The starting design was a 126-residue nanobody modelled against the strands, loops and one helix of ThiS, a thiamine biosynthesis protein from Neorickettsia. All structures and binding effects described here were computed, and none was measured.

Target sequence: MSDKEKIIINVNGDNIAVEPGTTLSDLVHLLKLDTSQMAVELNQIIIPRSLYGEHVLKAGDSVEIVEFVGGG

Starting nanobody: QVQLQESGGGLVMTGGSLRLSCAVSGRTFTVLSVAWFRQAPGKEREFVSGMAIILGPTYSADSVKDRFTISRDKTKNTVYLQMNSLKPEDTAVYYCAASYISISGPGFDESDADYWGQGTQVTVSS

Predicted structure:
């Protein structure tokens, strides 16, 4: 529906629009990220990868995605 | 409702360097990737380099990946293309494009681009 409202969330300091009902799992898929090498904080709480599908995003949510870098 | 404005094109000698800028404005929260394309006279428009807005993975065509670097200044909402070791075959109109789709590889298709800039001419002379 063309009138469906989108929500705005903040991801790593950038505002992006997603559909209502988007989960953390949907978000990482939308961004095409390899979740095996990263950690996600939702509103400053680390969310285990196994629970991404259980966290529905809300307008104004702050998501921080941190990529693990191998030893140097 | 996304506007792209390229700048930084011009004439440069073989072996020289040039930095292109793409200022992104408007509904920037809808943009998940930005890419540079180029079109030489008589040729199809081709992907040059692109990046995802989140975490910023970057991808470049094989012909330029050792010489061109894409980057972003999030405070200015500006994407850059640093072009080093320029060759006459790099002569083209360079276009900035923005997309609602995040980039995941160098096969980013121009049909995936949702907005285009006007283009900036780069001419590399001997």
């Amino acid at each position: 529906m063309s009138d469906k409202e989108k929500i705005i969330i903040n991801v790593n300091g950038d505002n992006i629009a997603v559909e209502p009902g988007t989960t953390l799992s949907d978000l990482v898929h939308l961004l095409k990220l390899d979740t095996s090498q990263m950690a996600v904080e939702l509103n400053q709480i680390i969310i285990p990868r196994s629970l991404y599908g259980e966290h529905v995003l809300k307008a104004g949510d702050s998501v921080e995605i941190v990529e693990f870098v191998g030893g140097g | 409702q996304v506007q792209l404005q390229e700048s930084g094109g011009g004439l440069v000698m073989t072996g020289g360097s040039l930095r292109l800028s793409c200022a992104v404005s408007g509904r920037t929260f809808t943009v998940l990737s930005v890419a540079w394309f180029r079109q030489a006279p008589g040729k199809e428009r081709e992907f040059v380099s692109g990046m995802a807005i989140i975490l910023g993975p970057t991808y470049s065509a094989d012909s330029v990946k050792d010489r061109f670097t894409i980057s972003r200044d999030k405070t200015k909402n500006t994407v850059y293309l640093q072009m080093n070791s320029l060759k006459p075959e790099d002569t083209a109109v360079y276009y900035c494009a923005a997309s609602y789709i995040s980039i995941s590889g160098p096969g980013f298709d121009e049909s995936d681009a949702d907005y285009w800039g006007q283009g900036t001419q780069v001419t590399v002379s001997s």

Numbering runs sequentially along each chain, and residues belong to the binder unless marked as the target's. In CDR1, Phe29 lay against target Ile8, Asn15, Ile16 and Ala17, sharing a backbone hydrogen bond with the last, while Leu32 met target Ile16, Leu30 and Leu31. In CDR2, Ile53 touched target Asp14, Ile54 covered target Val11, Asp14 and Leu31, and Leu55 reached target Leu33 and Ile65. Framework Arg72 and Lys74 formed salt bridges with target Asp14, and CDR3 Ser102 and Ser104 lay along target Leu31 and Lys32. Each variant was compared with its parent, the best design up to that point.

The model output for p.Phe29Arg/p.Leu32Ala was greatly impaired binding. No reliable pose emerged. Adding charge and removing bulk beside target Ile16 may have disrupted CDR1 packing, but the swaps cannot be judged separately.

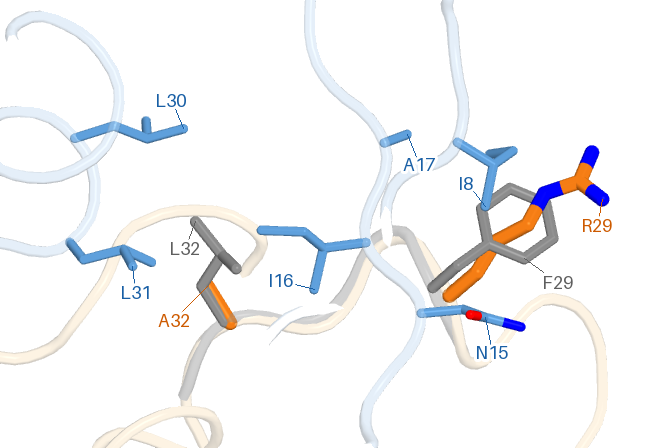
The p.Phe29Arg/p.Leu32Ala swaps are overlaid on the parent's pose, with old side chains gray, new ones orange and target residues, including Ile8, Ile16 and Leu31, blue. The close-ups each come from a single predicted structure, whose polar contacts are dashed; the text goes by what most predictions agree on, which may be fewer bonds.

The prediction was that p.Phe29Val/p.Leu32Thr/p.Ile101Val/p.Ser104Arg weakened binding. The variant could not be placed with confidence. Smaller CDR1 side chains and a positive charge near target Lys32 were both possible liabilities.

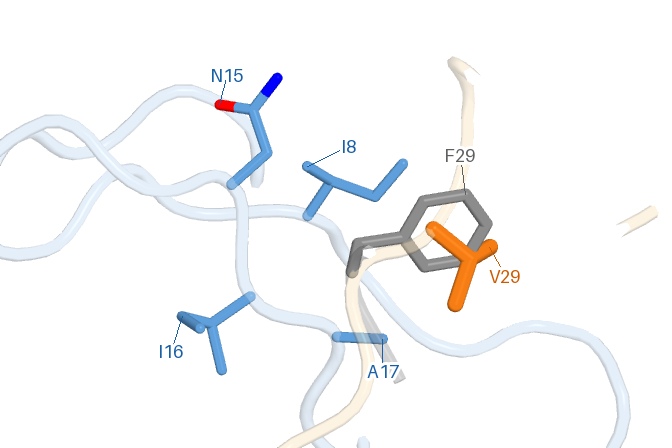
The p.Phe29Val swap is shown with target Ile8, Asn15, Ile16 and Ala17.

As for p.Leu32Ile/p.Ile53Val/p.Ile54Ala/p.Ser102Thr, the nanobody was predicted to bind far worse. Its placement became uncertain. Leu32, Ile54 and Ser102 had all touched target Leu31, so reshaping them together may have spoiled that fit.

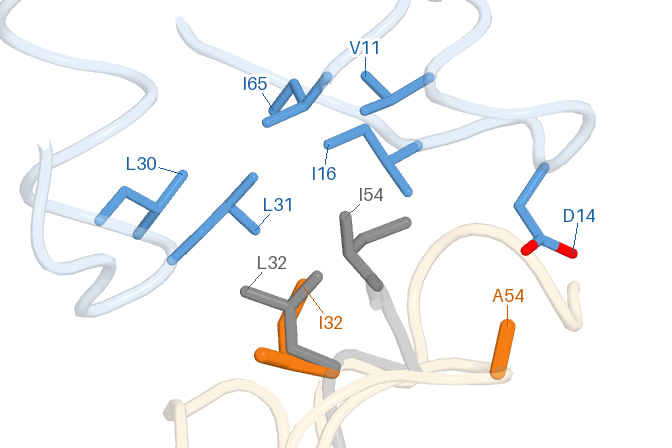
The p.Ile54Ala/p.Leu32Ile swaps are overlaid on the parent's pose near target Val11, Ile16 and Leu31.

For p.Tyr100Glu, computed binding went up. Neither side chain at this CDR3 position held a steady target contact. Elsewhere, Leu55 gained target Met38, while Phe29 lost target Asn15 and Ile53 loosened from target Asp14. These shifts do not readily explain the gain. The variant became the parent.

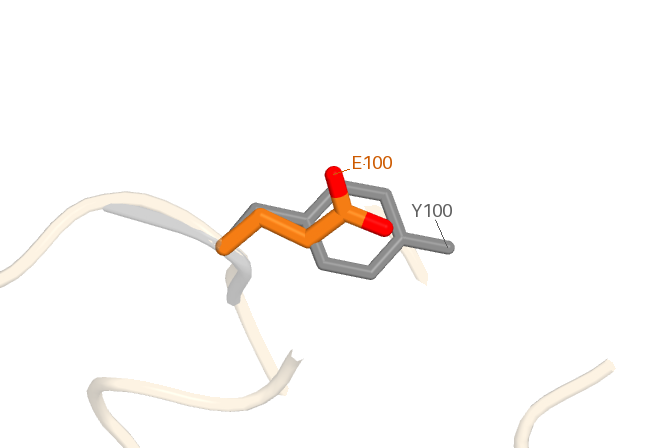
The p.Tyr100Glu swap is shown with no target residue close enough to draw.

As a result of p.Leu55Val/p.Ile103Val, predicted affinity fell. Val55 kept target Leu33 and met target Glu67 but lost target Met38 and Ile65, while position 103 still only grazed target Lys32. Valine was perhaps too short for this hydrophobic patch.

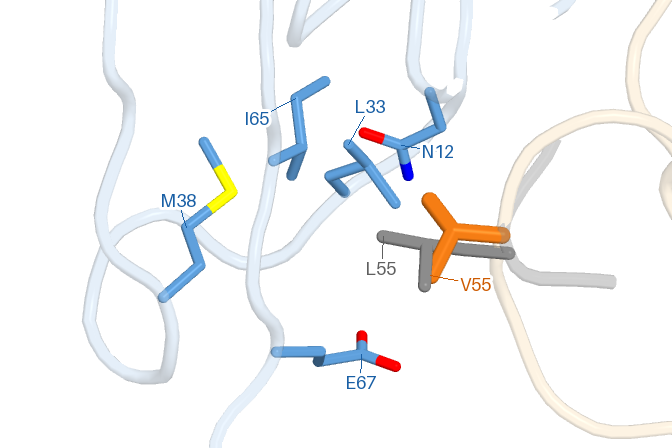
The p.Leu55Val swap is shown with target Leu33, Met38, Ile65 and Glu67.

Here p.Phe29Asp raised modelled binding. Aspartate kept the backbone bond to target Ala17 and the surrounding packing, and it regained target Asn15. Ile54 also picked up target Ile16, while Leu55 lost target Met38. The aromatic ring thus seemed dispensable, and a short polar side chain may sit more comfortably along this strand. Asp29 was carried forward.

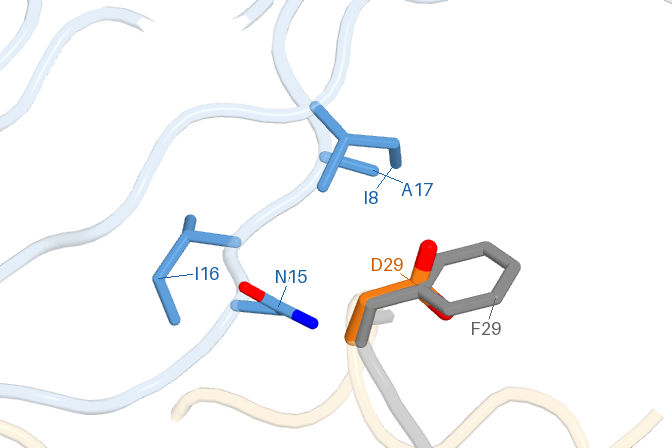
The p.Phe29Asp swap is shown with target Ile8, Asn15, Ile16 and Ala17.

For p.Asp29Glu/p.Ile54Ser/p.Ile101Phe/p.Ser104Asp, the model returned severely impaired binding. Glu29 and Asp104 preserved their predecessors' contacts, and Phe101 made no steady one. Ser54 only brushed target Val11, Asp14 and Leu31, making lost hydrophobic packing a plausible, though unisolated, cause.

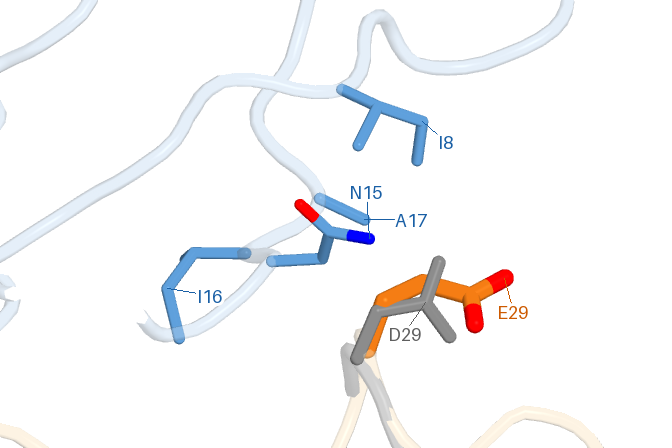
The p.Asp29Glu swap is shown with target Ile8, Asn15, Ile16 and Ala17.

The p.Gly56Arg swap was predicted to weaken binding. Where glycine had made no steady contact, arginine grazed target Asp14, and Lys74 lost its hydrogen bond to the backbone of target Asn12. The bulkier CDR2 may have disturbed that framework contact.

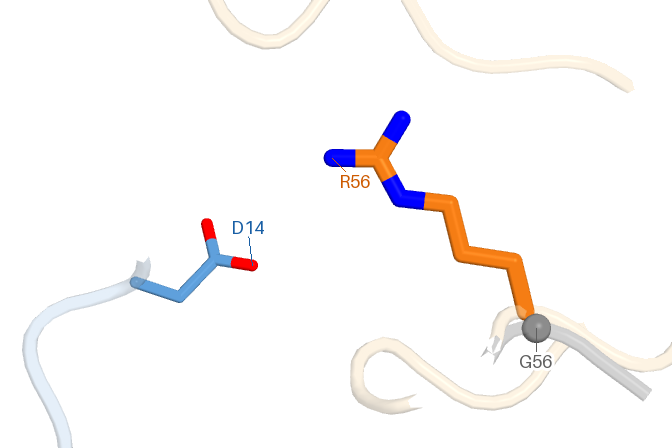
The p.Gly56Arg swap is shown with target Asp14.

With p.Ile53Thr, the nanobody ended up binding far worse in the model. Isoleucine had skimmed target Asp14, whereas threonine lay against target Leu31 and Lys32, hydrogen bonding to the former's backbone. Ile54 lost target Val11 and Leu31, and Leu55 lost target Ile65. The new bond apparently came at the expense of CDR2's hydrophobic fit.

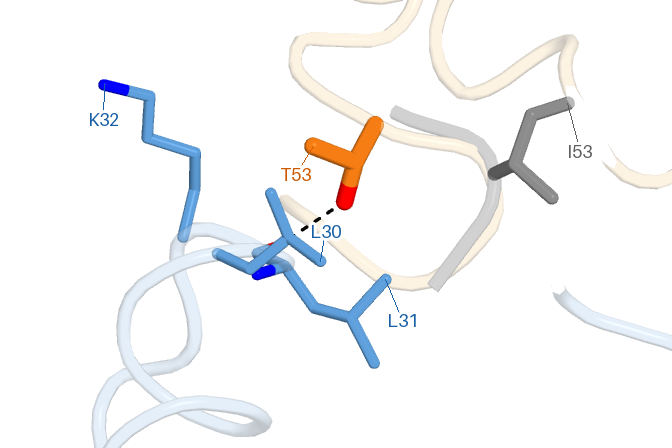
The p.Ile53Thr swap is shown near target Leu30, Leu31 and Lys32, with the parent overlaid on the variant's pose.

The call for p.Leu32Ile/p.Ile54Glu was that predicted binding went sharply down. No dependable pose was found. Placing a carboxylate among hydrophobic residues and beside target Asp14 would probably be costly, although Ile32 may have contributed.

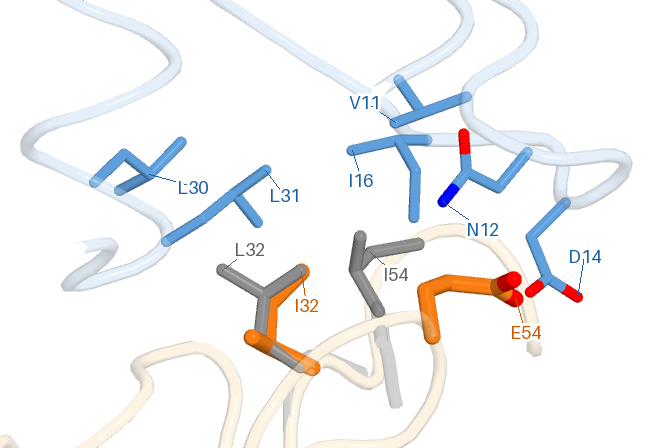
The p.Ile54Glu/p.Leu32Ile swaps are overlaid on the parent's pose near target Val11, Asp14, Ile16 and Leu31.

Following p.Asp29Phe/p.Thr30Ser/p.Ser102Asn/p.Phe108Tyr, much computed affinity was lost. Positions 29 and 102 kept their partners, and positions 30 and 108 still had none, so the contacts leave the drop unexplained. Undoing the earlier swap to aspartate may account for part of it.

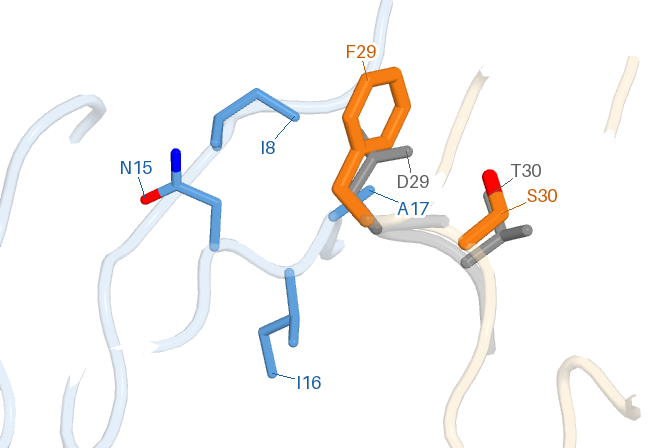
The p.Asp29Phe/p.Thr30Ser swaps are shown with target Ile8, Asn15, Ile16 and Ala17.

Here p.Asp29Ser/p.Leu55Gly/p.Ser102Asn/p.Gly105Asp greatly lowered predicted binding. Ser29 kept its backbone bond but no longer rested on target Ile8, and Gly55 gave up nearly all of leucine's packing. Asn102 lost the backbone bond to target Lys32, while Asp105 made no steady contact. A new hydrogen bond from Ser104 to target Lys32 seemingly could not compensate.

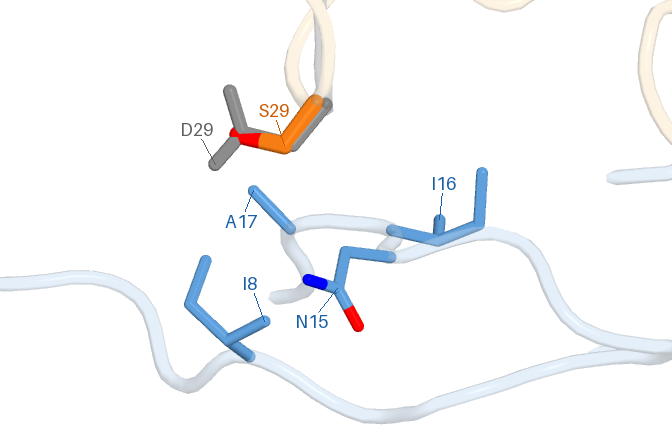
The p.Asp29Ser swap is shown with target Ile8, Asn15, Ile16 and Ala17.

The model output for p.Asp29Leu was badly impaired binding. This swap alone left the nanobody without a reliable pose. Since the larger phenylalanine had been accommodated, neither size nor hydrophobicity alone explains it, and side-chain shape may matter.

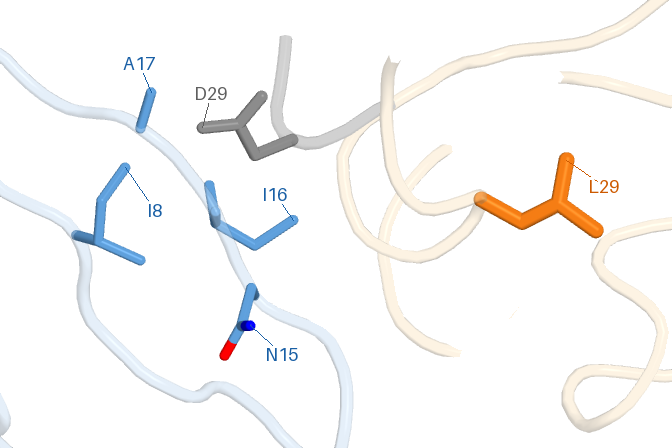
The p.Asp29Leu swap is overlaid on the parent's pose near target Ile8, Asn15, Ile16 and Ala17.

The prediction was that p.Thr30Ser/p.Ile54Leu/p.Leu55Phe/p.Ile103Glu weakened binding greatly. Yet Leu54 retained isoleucine's partners, Phe55 added target Asn12, and Glu103 formed a salt bridge with target Lys32, while Ser30 stayed uninvolved. The contacts offer no explanation, a reminder that additional ones need not mean a better fit.

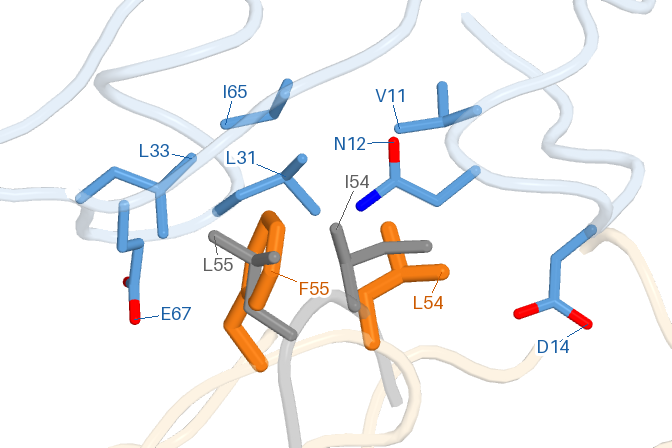
The p.Ile54Leu/p.Leu55Phe swaps are shown with target Val11, Asn12, Leu31, Leu33 and Ile65.

As for p.Leu32Met/p.Ile54Pro/p.Leu55Ile/p.Ser104His, the nanobody was predicted to bind about as well as before. Pro54 and Ile55 preserved the CDR2 contacts, suggesting that some other nonpolar shapes can serve. Met32 kept only target Ile16, while His104 added a hydrogen bond to the backbone of target Leu31. Gains and losses may have cancelled, and the parent was retained.

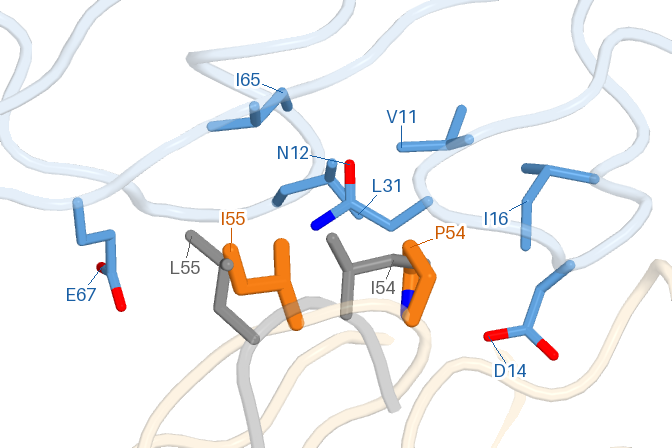
The p.Ile54Pro/p.Leu55Ile swaps are shown with target Val11, Ile16, Leu31 and Ile65.

For p.Thr30Leu/p.Glu100Lys, computed binding was up. Both positions had lacked steady contacts, and both now reached Asp3 in the target's N-terminal helix, Leu30 by packing and Lys100 through a salt bridge. Gln1 hydrogen bonded to the same residue, while Leu55 lost target Glu67. Extending the interface to this acidic site probably helped, and both swaps were carried forward.

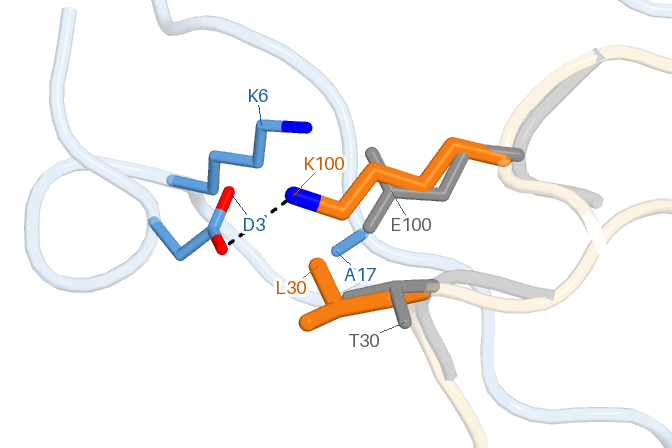
The p.Thr30Leu/p.Glu100Lys swaps are shown with target Asp3, Lys6 and Ala17.

As a result of p.Asp112Ser, predicted affinity was essentially neither gained nor lost. This CDR3 position had no steady target contact in either form, although Ser104 slipped off target Lys32. The swap was not kept.

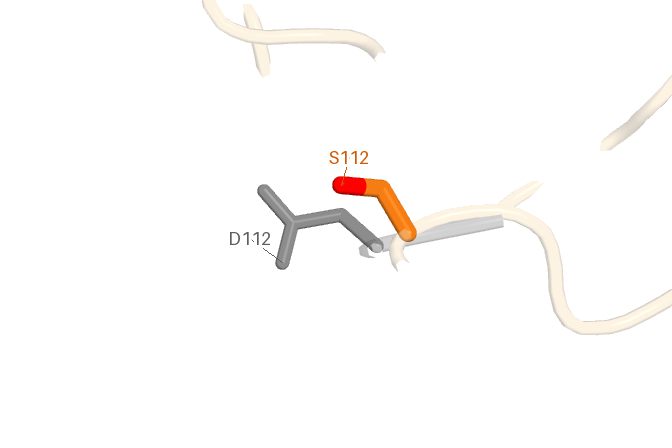
The p.Asp112Ser swap is shown with no target residue close enough to draw.

Here p.Thr28Ser/p.Gly56Arg/p.Ile101Glu/p.Ser104Val raised modelled binding. Arg56 hydrogen bonded to the backbone of target Lys32 and lay against target Leu33, where glycine had only grazed target Glu67. Val104 still rested on target Lys32, and Ser28 and Glu101 made no steady contacts. Ile53 replaced Ile54 against target Asp14, and Gln1 lost its bond to target Asp3. Arg56 alone had been unfavorable in an earlier parent, so its placement and value may depend on the surrounding sequence. All four swaps were kept.

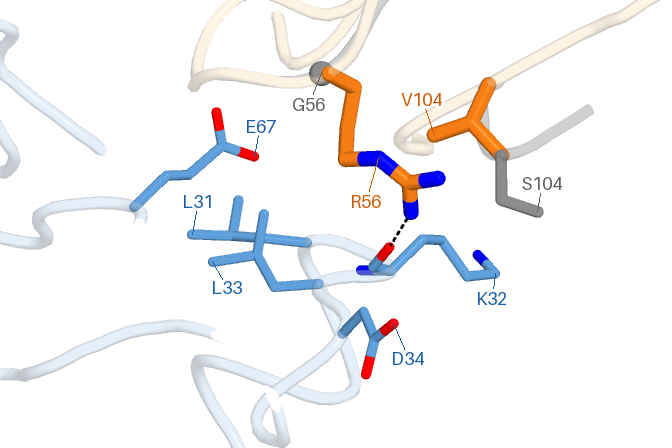
The p.Gly56Arg/p.Ser104Val swaps are shown with target Leu31, Lys32, Leu33, Asp34 and Glu67.

That variant was the best overall, with a confidently modelled interface and far better predicted binding than the starting design. It carried p.Thr28Ser/p.Phe29Asp/p.Thr30Leu/p.Gly56Arg/p.Tyr100Lys/p.Ile101Glu/p.Ser104Val.

Final nanobody: QVQLQESGGGLVMTGGSLRLSCAVSGRSDLVLSVAWFRQAPGKEREFVSGMAIILRPTYSADSVKDRFTISRDKTKNTVYLQMNSLKPEDTAVYYCAASKESIVGPGFDESDADYWGQGTQVTVSS

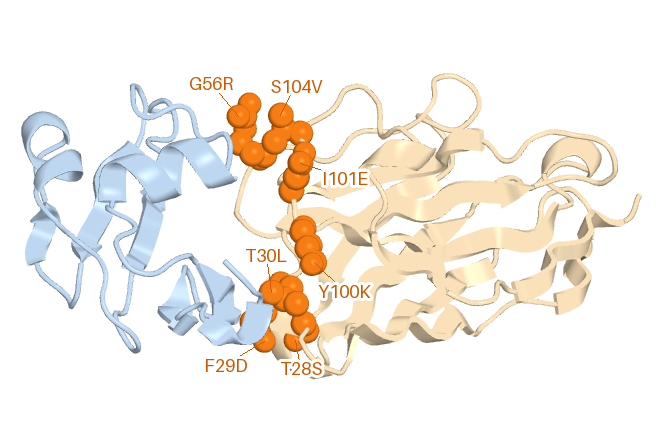
The final complex is shown with the target pale blue, the binder pale orange and side chains that differ from the start as orange spheres.

The predictions favor a hydrophobic center with polar anchors around it. Leu32, Ile54 and Leu55 cover the target patch formed by Val11, Ile16, Leu30, Leu31, Leu33 and Ile65, although methionine, proline and isoleucine were tolerated together in their respective places. Position 29 pairs its backbone with target Ala17 and fared best as aspartate. Positive side chains suit the target's acidic sites, with Arg72 and Lys74 at target Asp14 and Lys100, accompanied by Leu30, at target Asp3. Ser102 and, in the final setting, Arg56 supply hydrogen bonds around target Leu31 and Lys32.

Single swaps argue against leucine at position 29 and threonine at 53. Combined swaps suggest, less firmly, avoiding small or beta-branched residues at 32, alanine or polar residues at 54, and shortened side chains at 55. Even Leu54 with Phe55 appeared in a much poorer variant, so the predictions seem to favor a particular nonpolar fit over added hydrophobic bulk.